# Side-chain changes in a minibinder against a Ligilactobacillus amidase

A phenylalanine in a loop of the target, N-acetylmuramoyl-L-alanine amidase from Ligilactobacillus, formed the centre of the site occupied by a 78-residue helical minibinder. All structures, and all effects on binding, were computed rather than measured.

Target sequence: MLYGQQKIDGHWYYFDPVTGAMQTGFVYIADQNKTVYYGSNGQMLYGQQKIDGHWYYFDTFNGAMQTGFVYIADQDKTVYYSNNGQMLYGWQRINNHTYYFDTFNGAMTTGERYINGHWYLFDEQGIMQRGFQTVMENGKAKTVYYNQDGWMLYGWQTIDGKKYYFNTFNGALKN

Starting binder sequence: MSPKERKALIKKLKKQFVELLVDEYDVSEKEAKKQFKKQLPKIEKVIDEGPDLDSIHSKLAGDFKFFLKKFEKERAKQ

Binder helices 1 and 3 surrounded this residue, Phe169, and reached the target's nearby Tyr154, Tyr165 and Thr168. Each mutant was made from, and compared with, the current lead, initially the starting design. All changes were in the binder.

## 1. F17L and F64M

Binder residues Phe17 (helix 1) and Phe64 (helix 3) both rested against target Phe169. The mutant was predicted to bind worse. It could not be placed reliably on the target, perhaps because leucine and methionine, although hydrophobic, cannot reproduce packing between aromatic rings.

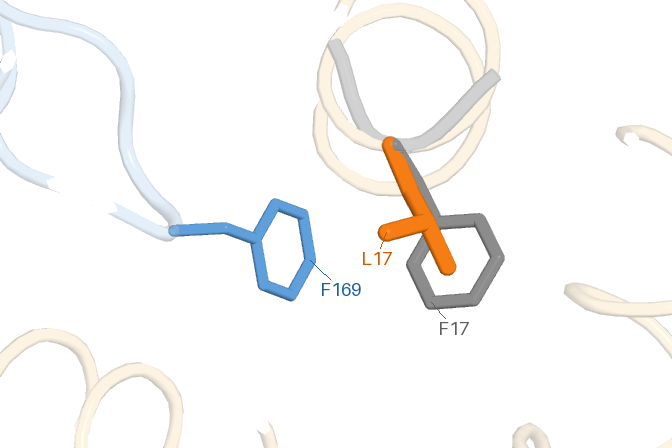
F17L beside target Phe169, with the old side chain in gray, the new one in orange and the target in blue. Throughout, dashed lines are the polar contacts of just the one model drawn; some don't hold up in repeat predictions, and the text doesn't count them.

## 2. L20I and S58E

Leu20 in helix 1 touched target Asn170, while Ser58 in helix 3 hydrogen-bonded to the backbone of target Gly117. Together, the changes were expected to reduce affinity. No dependable bound model emerged; a long, charged glutamate may fit poorly so near the target's backbone.

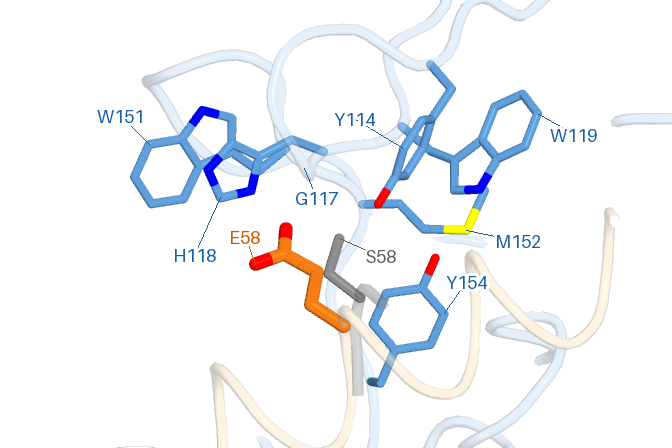
S58E with target residues including Gly117, His118 and Trp119.

## 3. K59F and A61I

In helix 3, Lys59 only grazed target Tyr114, whereas Ala61 sat against target Tyr154 and Phe169. This pair of changes was predicted to impair binding. The new contacts were uncertain, but isoleucine plausibly crowded a space suited to a small residue.

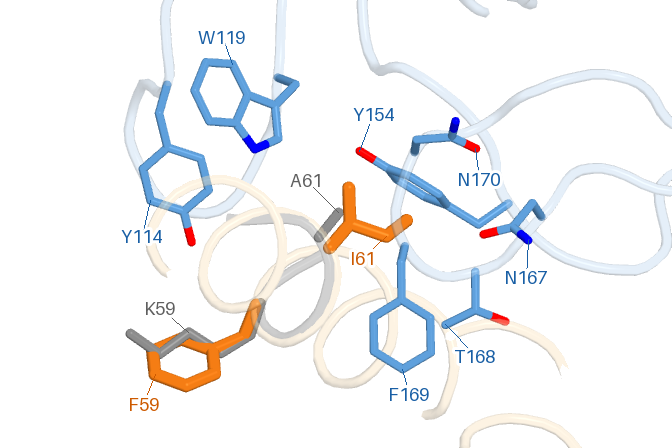
A61I and K59F overlaid on the current lead's pose, near target Tyr114, Tyr154 and Phe169.

## 4. E24N and L60E

Glu24 in helix 1 formed a salt bridge with target Lys140 and, through its own backbone, a hydrogen bond to target Asn138. Leu60 in helix 3 contacted target Thr168. Worse binding was predicted for the mutant, whose orientation remained unresolved. Burying a charge at position 60 was one possible cause.

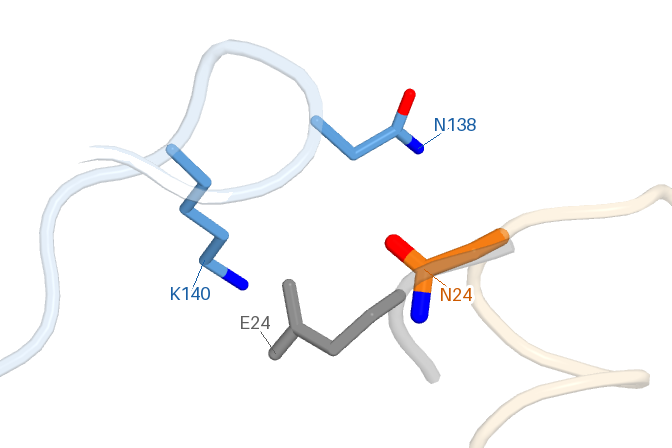
E24N superimposed on the current lead's pose, beside target Asn138 and Lys140.

## 5. F17L and S58V

Phe17 lay against target Phe169, and the Ser58 hydroxyl bonded to the target backbone at Gly117. Replacing both was expected to reduce affinity. Although no trustworthy complex was obtained, leucine lacks the ring and valine the hydroxyl, and either loss could have mattered.

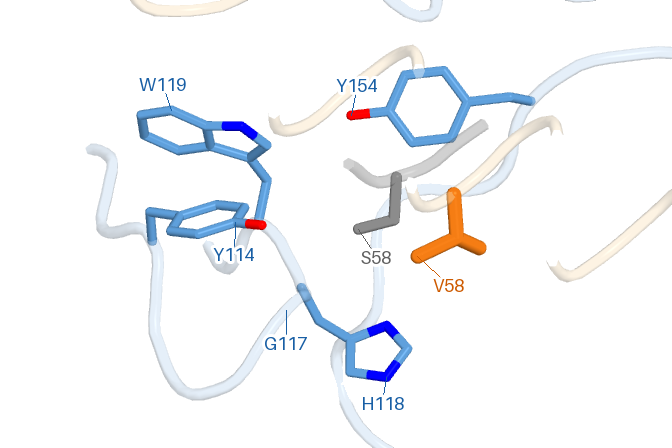
S58V near target Gly117, Trp119 and Tyr154.

## 6. L20F

Leu20, which contacted target Asn170, was changed alone. The mutant was predicted to bind worse and had no well-defined placement. The larger, rigid ring may have been hard to accommodate against the target loop.

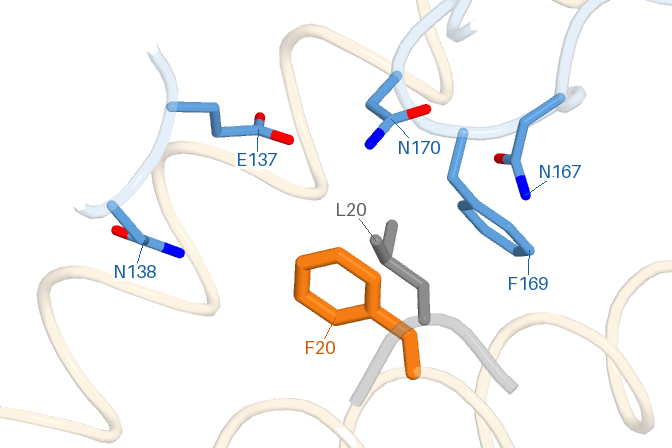
L20F among target residues including Asn167, Phe169 and Asn170.

## 7. F64Q

Phe64, one of the rings flanking target Phe169, became glutamine. This change alone was predicted to impair binding. The bound geometry was uncertain, but a polar amide probably made a poor substitute for an aromatic surface.

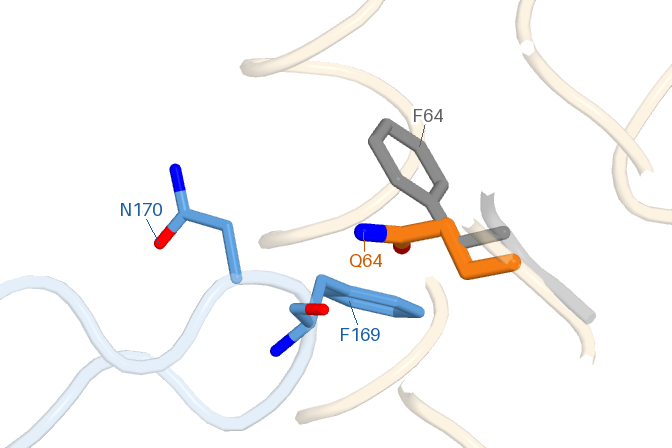
F64Q beside target Phe169 and Asn170.

## 8. H57W and A61Y

In helix 3, His57 leaned on target Tyr154 and Thr168, and Ala61 on target Tyr154 and Phe169. Reduced affinity was expected for the mutant. Its contacts could not be assigned, although two bulky rings a helical turn apart might have held the helix away from the target.

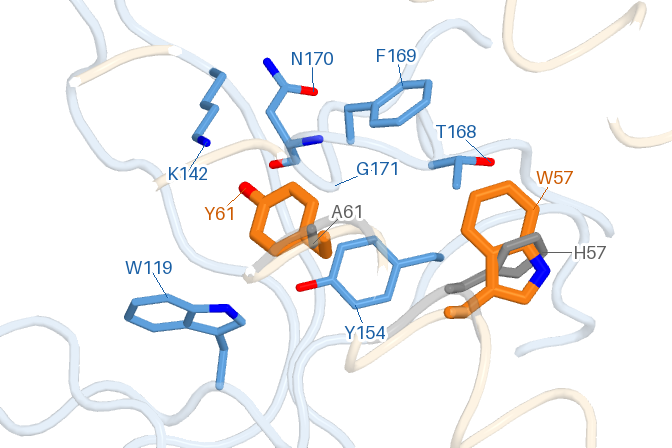
H57W and A61Y overlaid on the current lead's pose, near target Tyr154, Thr168 and Phe169.

## 9. Y25E and L60Y

Tyr25 in helix 1 lay against target Glu137 and Asn138, hydrogen-bonding to the former, while Leu60 touched target Thr168. The mutant was predicted to bind worse, with no reliable bound arrangement. Repulsion between the new glutamate and target Glu137, or excess bulk at position 60, could account for this.

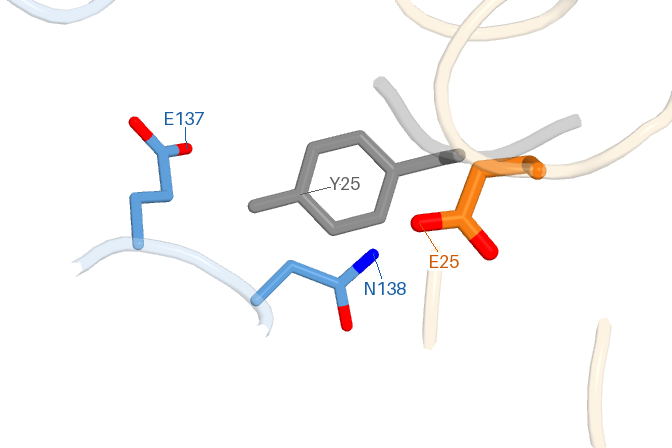
Y25E superimposed on the current lead's pose, beside target Glu137 and Asn138.

## 10. L60P

Proline replaced Leu60, the helix 3 neighbour of target Thr168. The change was expected to reduce affinity and left the complex poorly defined. Proline lacks the backbone hydrogen that a helix needs for hydrogen bonding, so it may have distorted this segment.

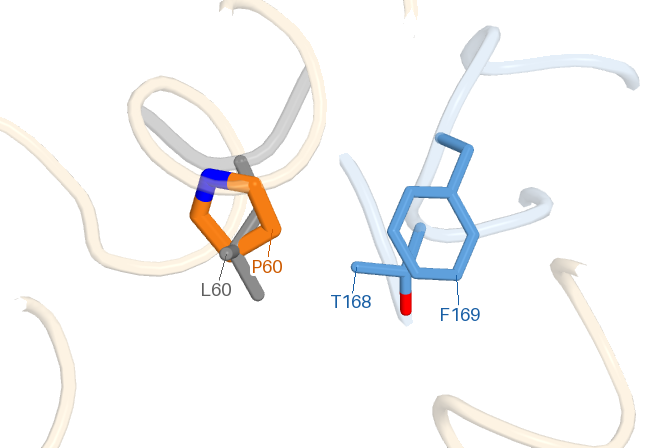
L60P overlaid on the current lead's pose, beside target Thr168 and Phe169.

## 11. Q16K

Gln16 in helix 1 hydrogen-bonded to target Tyr165 and Thr168, including the latter's backbone, and lay against target Tyr165 and Phe169. Predicted binding was essentially unchanged, and the starting design remained the current lead.

Lys16 kept both aromatic contacts but none of the hydrogen bonds. Elsewhere, the Ser58 backbone gained a hydrogen bond to target Trp119, while Leu60 lost contact with target Thr168 and Ala61 with target Phe169. Lysine's long aliphatic chain and the new bond may have offset the losses.

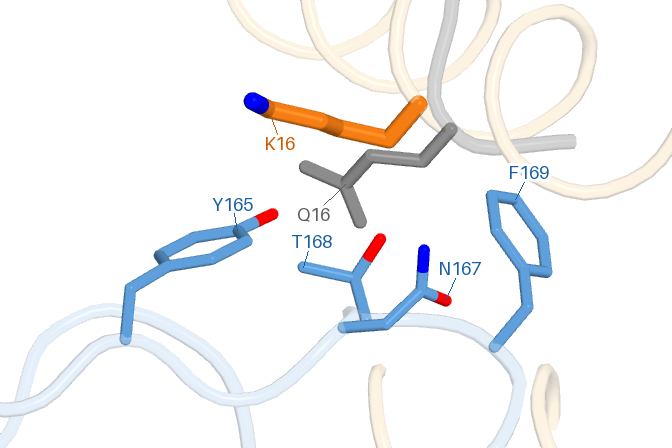
Q16K with target Tyr165, Asn167, Thr168 and Phe169.

## 12. D54L and L68K

Asp54 and Leu68, both in helix 3, made only marginal contact with target Gln157 and Glu137, respectively. The changes were predicted to impair binding. No convincing bound model resulted, and the sparse original contacts did not explain why.

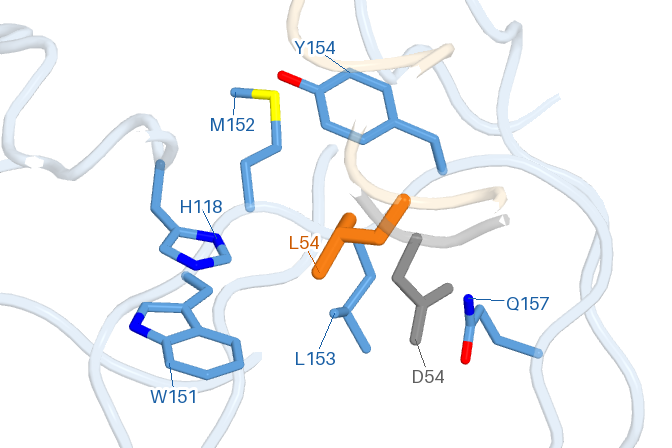
D54L superimposed on the current lead's pose, near target Leu153, Tyr154 and Gln157.

## 13. Q16T

Threonine replaced Gln16, which reached target Tyr165, Thr168 and Phe169. The mutant was predicted to bind worse and could not be positioned with confidence. Unlike glutamine or lysine, threonine branches next to the backbone, which may have suited neither the helix nor the adjacent target rings.

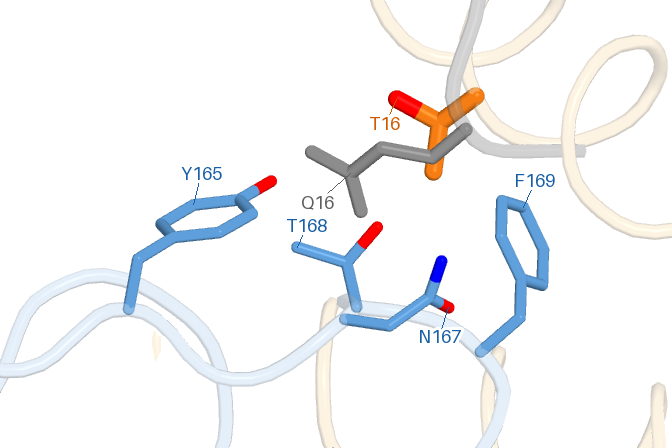
Q16T beside target Tyr165, Asn167, Thr168 and Phe169.

## 14. L13H and F64A

Leu13 in helix 1 contacted target Thr168 and Phe169, and Phe64 also met Phe169. The combination was expected to reduce affinity. Its binding mode was unclear, but a more polar histidine and a much smaller alanine probably weakened the hydrophobic enclosure of the target ring.

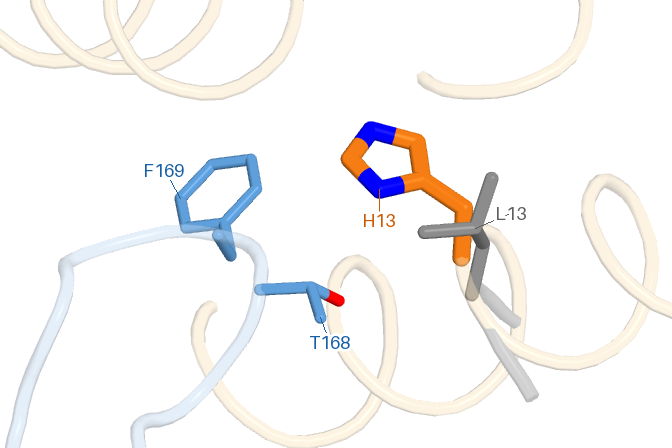
L13H beside target Thr168 and Phe169.

## 15. H57F

His57, resting on target Tyr154 and Thr168, became phenylalanine. The change was predicted to improve binding, and this mutant became the current lead.

Phe57 retained both partners. Binder Gln16 moved its hydrogen bonding from target Thr168 to Asn167, and binder Leu13 lost contact with Thr168. A nonpolar ring of moderate size may complement Tyr154 better than histidine, which is more costly to remove from water.

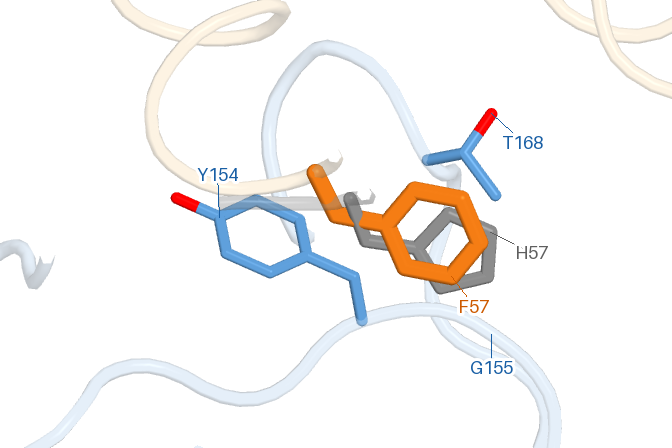
H57F with target Tyr154, Gly155 and Thr168.

## 16. E24T and A61S

Glu24 paired with target Lys140 and bonded through its backbone to target Asn138, while Ala61 touched target Tyr154 and Phe169. These changes were expected to enhance affinity greatly, and both joined H57F in the current lead.

Ser61 stayed against target Tyr154 and formed hydrogen bonds to it and to the backbone of target Phe169. Thr24 touched target Lys140 without a salt bridge. Binder Tyr25 gained contact with Lys140 and a hydrogen bond to the target backbone at Glu137, and Ile43 in helix 2 reached target Phe169. Serine plausibly satisfied polar groups in a space too tight for isoleucine or tyrosine, although neither change was tested alone.

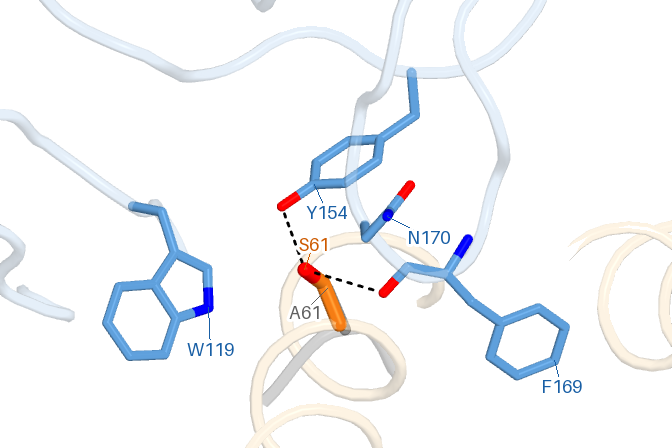
A61S with target Trp119, Tyr154, Phe169 and Asn170.

## 17. Q16D and D54Q

In the current lead, Gln16 hydrogen-bonded to target Tyr165 and Asn167 and lay against target Tyr165 and Phe169; Asp54 had no persistent target partner. The mutant was predicted to bind better, and both changes were kept.

Asp16 retained its hydrogen bond to Tyr165, its backbone bond to Asn167 and both aromatic contacts. It also pressed against Asn167 and bonded to the side chain and backbone of target Thr168. Gln54 bonded to the backbone of target Tyr154. Among other shifts, Leu13 regained target Thr168 and Leu20 reached target Phe169, while Thr24 lost target Lys140. Compact aspartate may have matched the loop's hydrogen-bond donors, and glutamine may have supplied extra reach, but their contributions could not be separated.

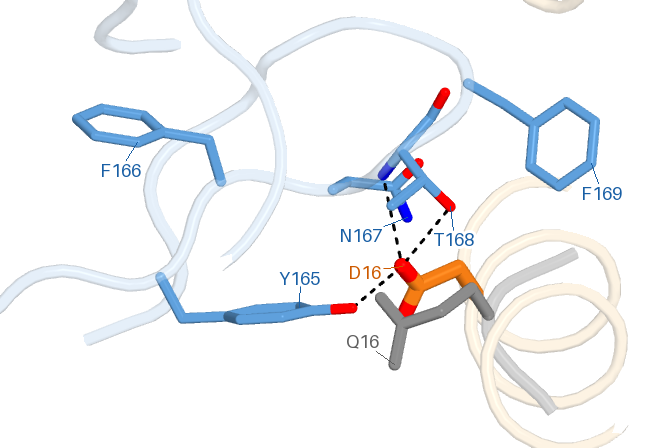
Q16D alongside target residues Tyr165 through Phe169.

## The final design and the target's preferences

Mutant 17 was the best design overall. Carrying Q16D, E24T, D54Q, H57F and A61S, it was predicted to bind far better than the start and had a confidently modelled interface.

Final binder sequence: MSPKERKALIKKLKKDFVELLVDTYDVSEKEAKKQFKKQLPKIEKVIDEGPDLQSIFSKLSGDFKFFLKKFEKERAKQ

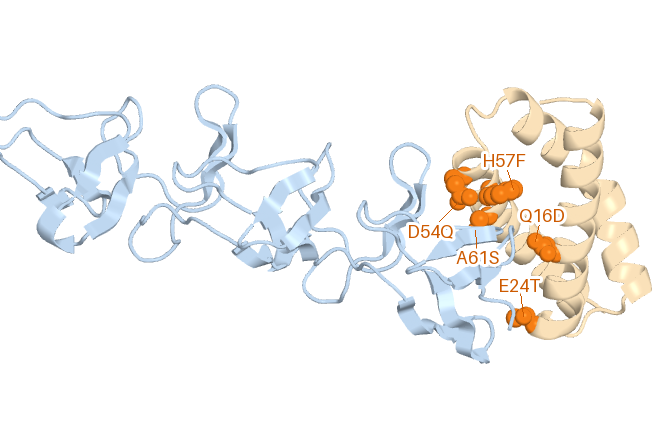
The final complex, with the target in pale blue, the binder in pale orange and side chains differing from the start as orange spheres.

The predictions favored a hydrophobic enclosure for target Phe169, built from binder Leu13, Phe17, Leu20, Ile43, Leu60 and Phe64, with Phe57 against target Tyr154. Around this core they favored hydrogen bonds to the target backbone, made by short polar side chains at binder positions 16, 58 and 61 and by glutamine at 54. Binder Tyr25 contacted target Glu137 at the edge, while the salt bridge at position 24 appeared dispensable.

Single changes argued against glutamine at 64, phenylalanine at 20, proline at 60 and threonine at 16. Less certainly, because the changes came in pairs, the predictions also disfavored bulk at 61 and the replacement of Leu13, Phe17, Tyr25 or Ser58.